# Editing a minibinder against a NUDIX hydrolase

The target is a NUDIX hydrolase from Streptosporangiaceae.

Target sequence: MTSGTPRGPPHTDPLGQGPGLDRDSFGHAAVANKGSGDDGSRRLLMVERSDGHGWAVPGGYVEPGEDPAHAAVRGLEEETGLTLGGVPWRVLPARYVPDPRASDEAWMVTVPSTVHLDPLPHGGLPAVAGADDTERAAWVRADIYIDLAAHLAAVYRGRVFAAHRAMLTEPLG

Starting binder: SNREIYEGIEALQEAAYRARGEDRRLFVELLRQINIYFYDPEKADAEGLERIIRMAREGASTEELLREARRFIEERRRR

Every structure and outcome here reflects a prediction model's view, not a laboratory measurement.

## Variant 1

Problem: Is Q13Y/Y17W/N35W/F38N an improvement over the starting binder, our first reference?

Solution: No, it is predicted to be a large step backward. In the reference, binder Q13 and N35 hydrogen-bond to the backbone of target V128 and A127, respectively. Bulky rings may disrupt those bonds, but the variant cannot be placed reliably.

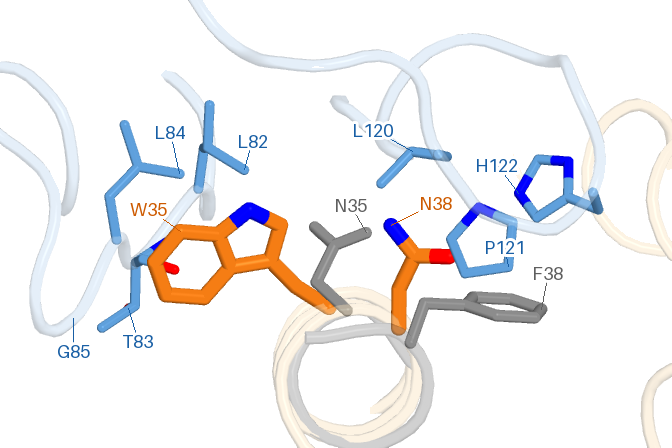
N35W/F38N overlaid on the reference pose near target T83 and H122, with old side chains gray, new ones orange and target residues blue. Only one of the repeated predictions is pictured each time, with dashes for its possible hydrogen bonds; some don't hold up in repeat predictions, and the text doesn't count them.

## Variant 2

Problem: Would you expect Q13H/Y17H/N35H/Y39F to loosen the binder's hold?

Solution: Yes, the modelled hold loosens greatly, leaving no dependable pose. The same amides are replaced, while binder Y39, which rests against target L84, L120 and P126, loses its hydroxyl. No single edit can be blamed.

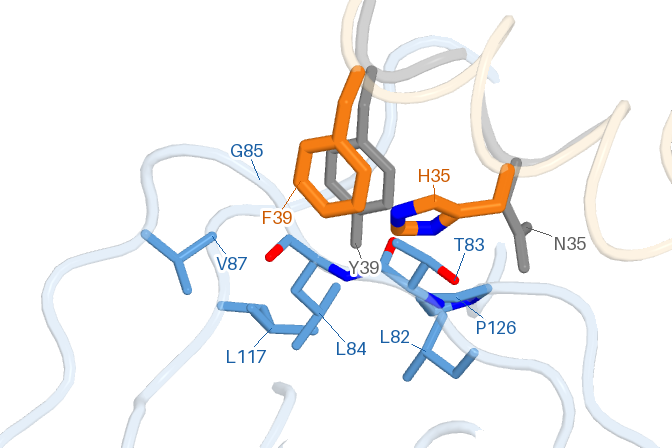
Y39F/N35H overlaid on the reference pose near target T83, L84 and P126.

## Variant 3

Problem: Does N2H/R24A/L31I/F38Y compromise binding?

Solution: Yes, predicted binding suffers badly, and the pose is uncertain. Binder R24 normally hydrogen-bonds to the backbone of target G130, T134 and E135. Alanine's methyl group cannot, which may contribute.

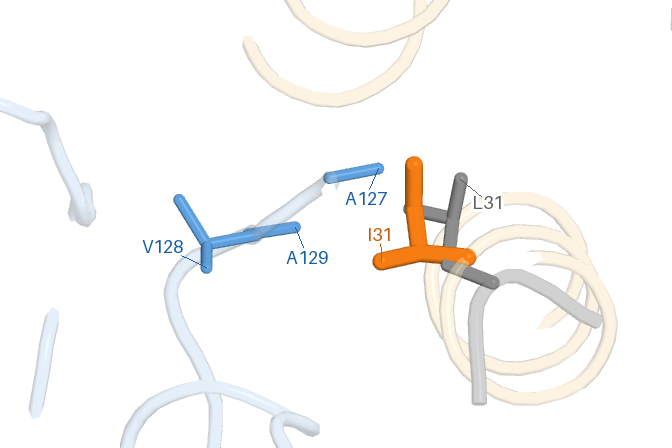
L31I beside target A127, V128 and A129.

## Variant 4

Problem: Which bin fits R24E/F38W: stronger binder, weaker binder or no change?

Solution: Much weaker, by prediction, with no trustworthy pose. Glutamate cannot donate arginine's hydrogen bonds and may be repelled by target E135. Tryptophan could also crowd target H122, where binder F38 sits.

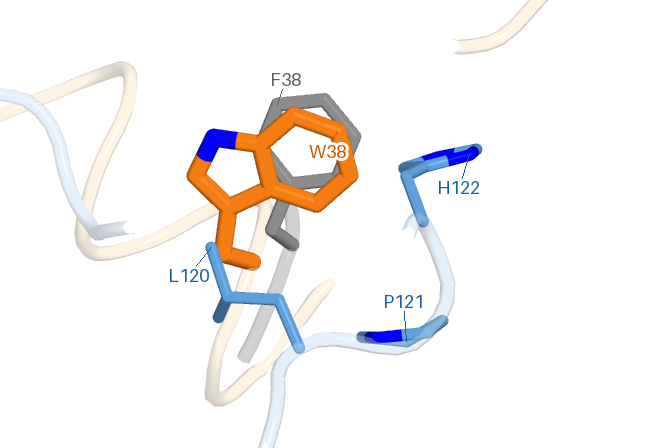
F38W beside target L120, P121 and H122.

## Variant 5

Problem: After V28F/L31W, does the binder bind more or less avidly?

Solution: Far less avidly, the model suggests. On the binder's second helix, V28 grazes target G81 and A129 through A131, while L31 meets target A127. Paired aromatic rings may overfill this space, though no reliable structure confirms it.

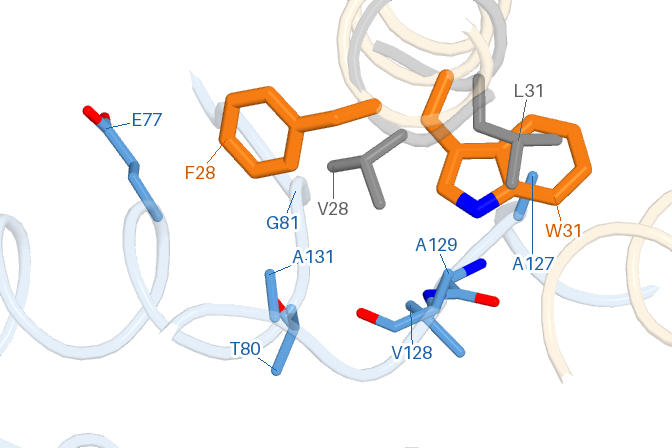
V28F/L31W near target G81, A127, A129 and A131.

## Variant 6

Problem: Does Q13D/R20N/R32T/Y39I improve on the reference?

Solution: No, predicted binding falls sharply, with the pose unresolved. Asparagine cannot keep binder R20's salt bridge to target E135. The shorter replacements for binder Q13 and R32 may also miss their hydrogen-bond partners, target V128 and T83.

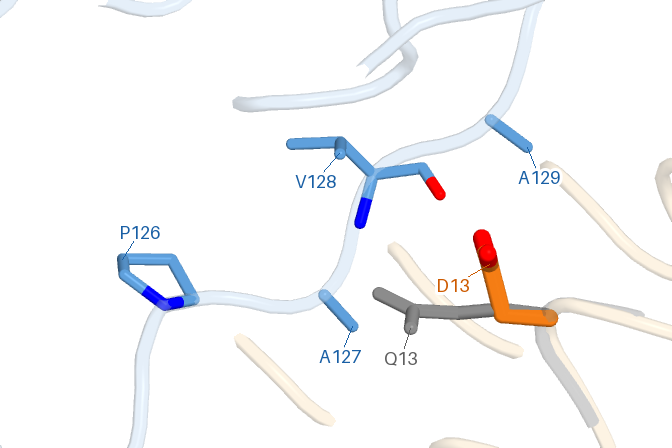
Q13D overlaid on the reference pose near target A127 and V128.

## Variant 7

Problem: Would you expect Y17F/V28W to loosen the hold?

Solution: Yes, the computed hold loosens. Binder F17 keeps tyrosine's contact with target R136 and adds E135. Binder W28 presses against target G81, A129 and A131, which valine only brushes, and binder F38 gains target L120. This added packing does not explain the loss.

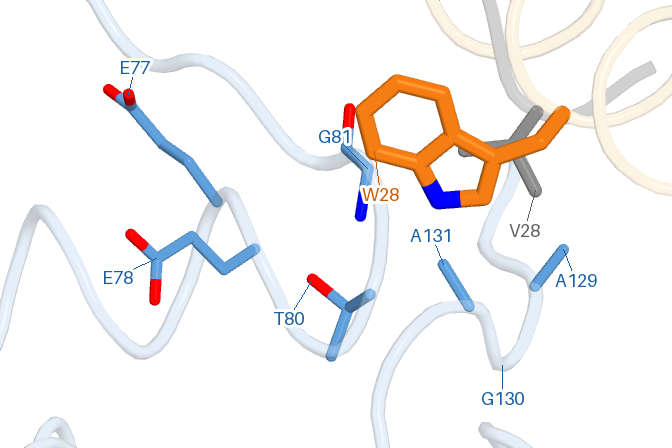
V28W near target G81, A129 and A131.

## Variant 8

Problem: Can you tell whether Y6V/I9T compromises binding?

Solution: It doesn't; predicted binding strengthens, and this becomes the reference. On the binder's first helix, Y6 skims target G124 and L125, whereas V6 skims H122 and G124. Binder T9 retains isoleucine's contact with target A127.

Smaller side chains may let the helix settle better, but the contacts offer little explanation. Binder F38 gains target L120, just as it does in the weaker variant 7.

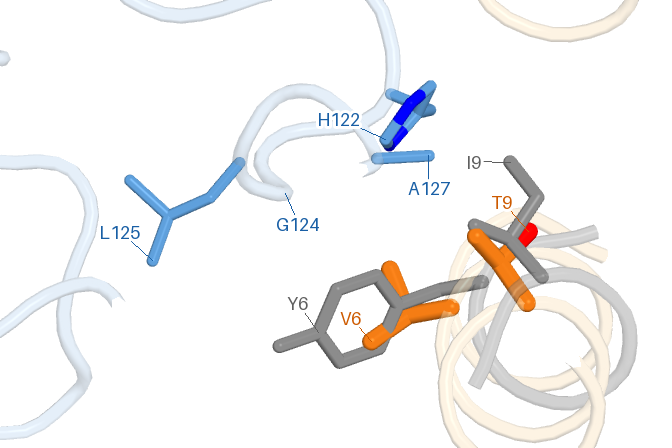
Y6V/I9T near target H122, G124, L125 and A127.

## Variant 9

Problem: Where does V6D/Y17E/V28M/F38R belong: stronger, weaker or unchanged?

Solution: Predicted binding is much weaker. Binder E17 and R38 gain hydrogen bonds to the target backbone, and M28 extends valine's packing to target T80 and A129. However, binder E14 loses its salt bridge to target R136, and binder R32 stops packing against target G81. Placing charges near nonpolar surface may cost more than the new bonds repay.

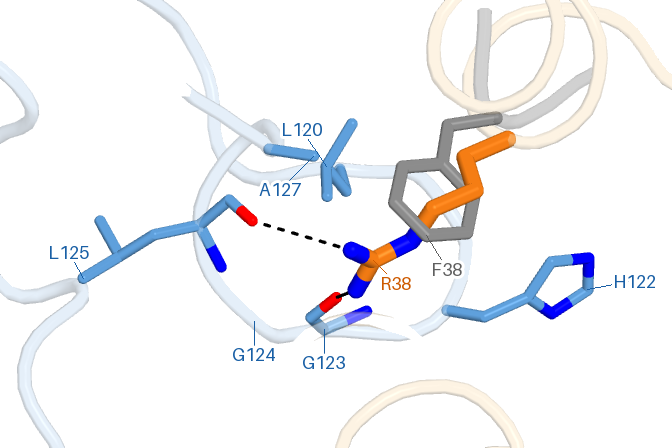
F38R near target L120, H122 and L125.

## Variant 10

Problem: After N2R/V6D/Y17E/F38R, is binding more or less avid?

Solution: Far less avid, as modelled. Binder R2 adds a hydrogen bond to the backbone of target H122, but binder D6 loses steady contact, and E17 trades target E135 and R136 for A129. Binder E14's salt bridge disappears again. The repeated decline casts suspicion on V6D/Y17E/F38R as a group.

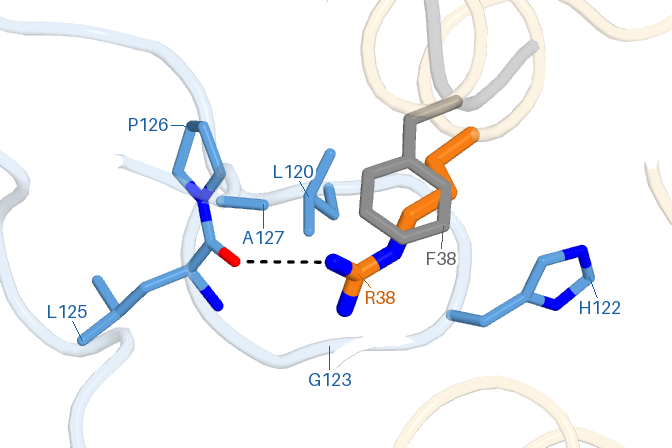
F38R near target L120, L125 and P126.

## Variant 11

Problem: Is I5H/L31I/N35S/D40L an improvement over the reference?

Solution: Yes, it is a predicted improvement and becomes the reference. Binder H5 sits against target H122, which isoleucine only grazes, and binder I31 reaches target V128 as well as A127. Binder position 35 moves its hydrogen bond from the backbone of target A127 to that of T83.

In the binder's loop, L40 meets target G85, where aspartate has no lasting partner. Binder I36, F38 and Y39 also gain packing, so the edits together may seat the second helix more closely.

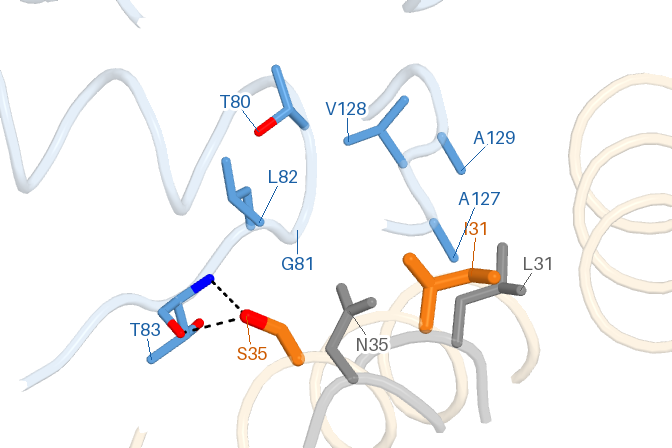
N35S/L31I near target L82, T83, A127 and V128.

## Variant 12

Problem: Would you expect R20A/R32M/Y39F/L40V to loosen the grip?

Solution: Yes, the predicted grip loosens drastically, and no credible pose emerges. The edits remove binder R20's charge opposite target E135 and binder R32's beside target G81. They also trim binder Y39 and L40, which cover target L84 and G85. Any of these changes could matter.

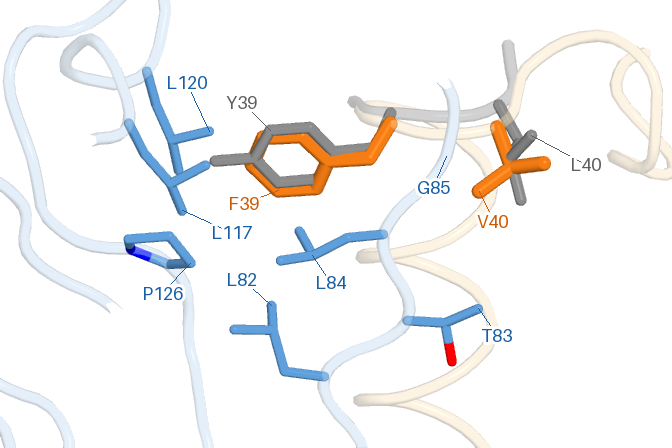
Y39F/L40V near target L84, G85, L117 and L120.

## Variant 13

Problem: Does T9V/V28N compromise binding?

Solution: Yes, severely, according to the prediction. Binder T9, lightly touching target A127, swaps its hydroxyl for a methyl, while binder V28, against target A131, turns polar. Without a reliable pose, the cause remains open.

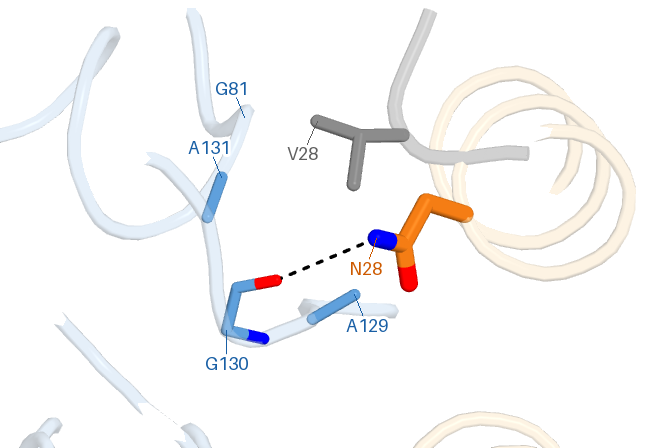
V28N near target G81, G130 and A131.

## Variant 14

Problem: How would you sort T9V/A16V: stronger, weaker or unchanged?

Solution: Computed binding is much weaker. Binder V9 still only skims target A127, while V16 packs against target A129, which alanine scarcely reaches. Binder Y17 gains hydrogen bonds to the target backbone, but binder R20 and R24 lose salt bridges to target E135. T9V, shared with variant 13, is a suspect, although its own contacts show no reason.

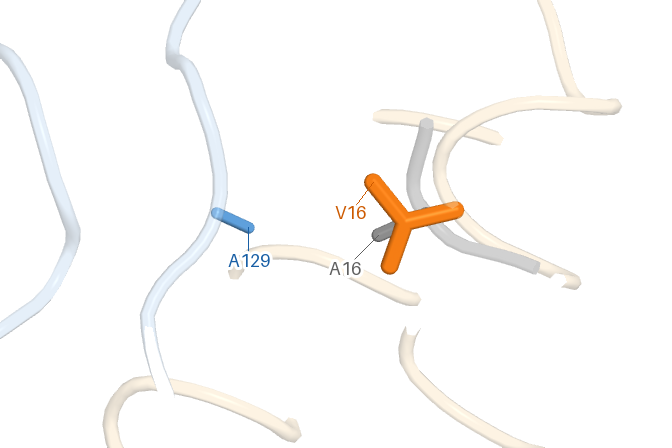
A16V beside target A129.

## Variant 15

Problem: After A16V/A19V/V28N/F38T, does the binder bind more or less avidly?

Solution: More avidly, the model suggests, so these edits are kept. Binder V16 again meets target A129, and N28 keeps valine's contact with target A131 while adding a hydrogen bond to the G130 backbone. Binder Y17 bonds to the backbone of target G130 and A137.

Binder V19 has no steady partner, and T38 surrenders most of phenylalanine's packing against target L120 through H122. Binder R24's salt bridge and some Y39 packing also go. Since A16V and V28N are tolerated here, T9V looks the likelier cause of the preceding losses, though it is never tested alone.

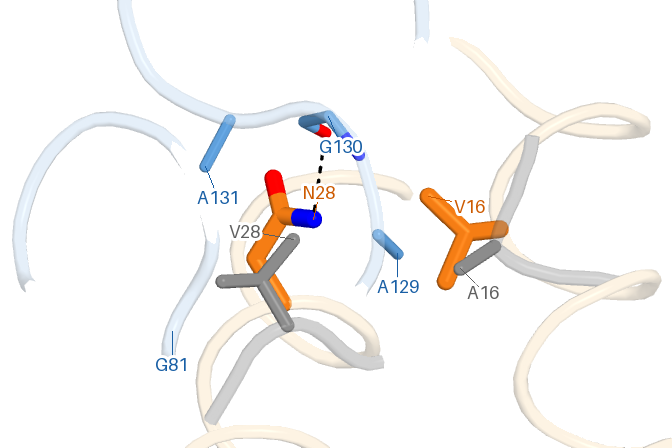
V28N/A16V near target A129, G130 and A131.

## What this target wants

Variant 15 is the best design overall, predicted to bind far better than the start. It carries I5H/Y6V/I9T/A16V/A19V/V28N/L31I/N35S/F38T/D40L.

Final binder: SNREHVEGTEALQEAVYRVRGEDRRLFNELIRQISIYTYLPEKADAEGLERIIRMAREGASTEELLREARRFIEERRRR

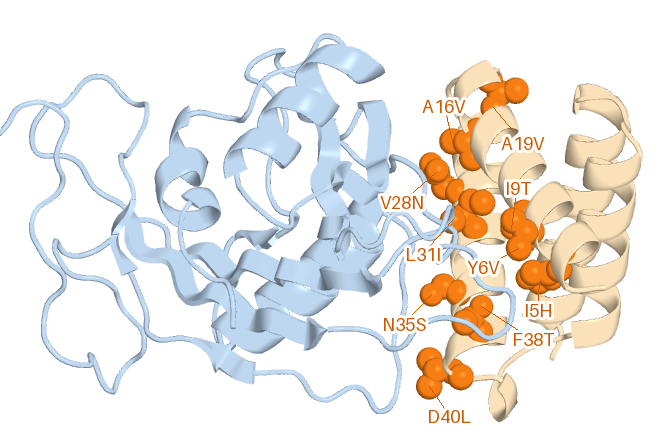
The final complex, with the target pale blue, the binder pale orange and side chains that differ from the start as orange spheres.

The predictions favor side chains that hydrogen-bond to the target's exposed backbone. Binder Q13 reaches target V128, Y17 reaches G130 and A137, R24 reaches G130, T134 and E135, N28 reaches G130, and S35 reaches T83.

Around these bonds, they favor modest nonpolar groups: binder V16 and I31 against target A127 through A129, and binder I36 and L40 against target T83 through G85. Binder Y39 supplies a ring for target L84, L120 and P126, while binder N2, H5 and V6 surround target H122. Threonine appears preferable to valine at binder position 9, and position 38 need not be aromatic.

The predictions disfavor variants that put large rings at binder positions 28 and 31, introduce charges at 6, 17 and 38 together, or replace Q13, Y17, R20, R24, R32 or Y39. Every variant combines edits, so each single-position preference remains an inference.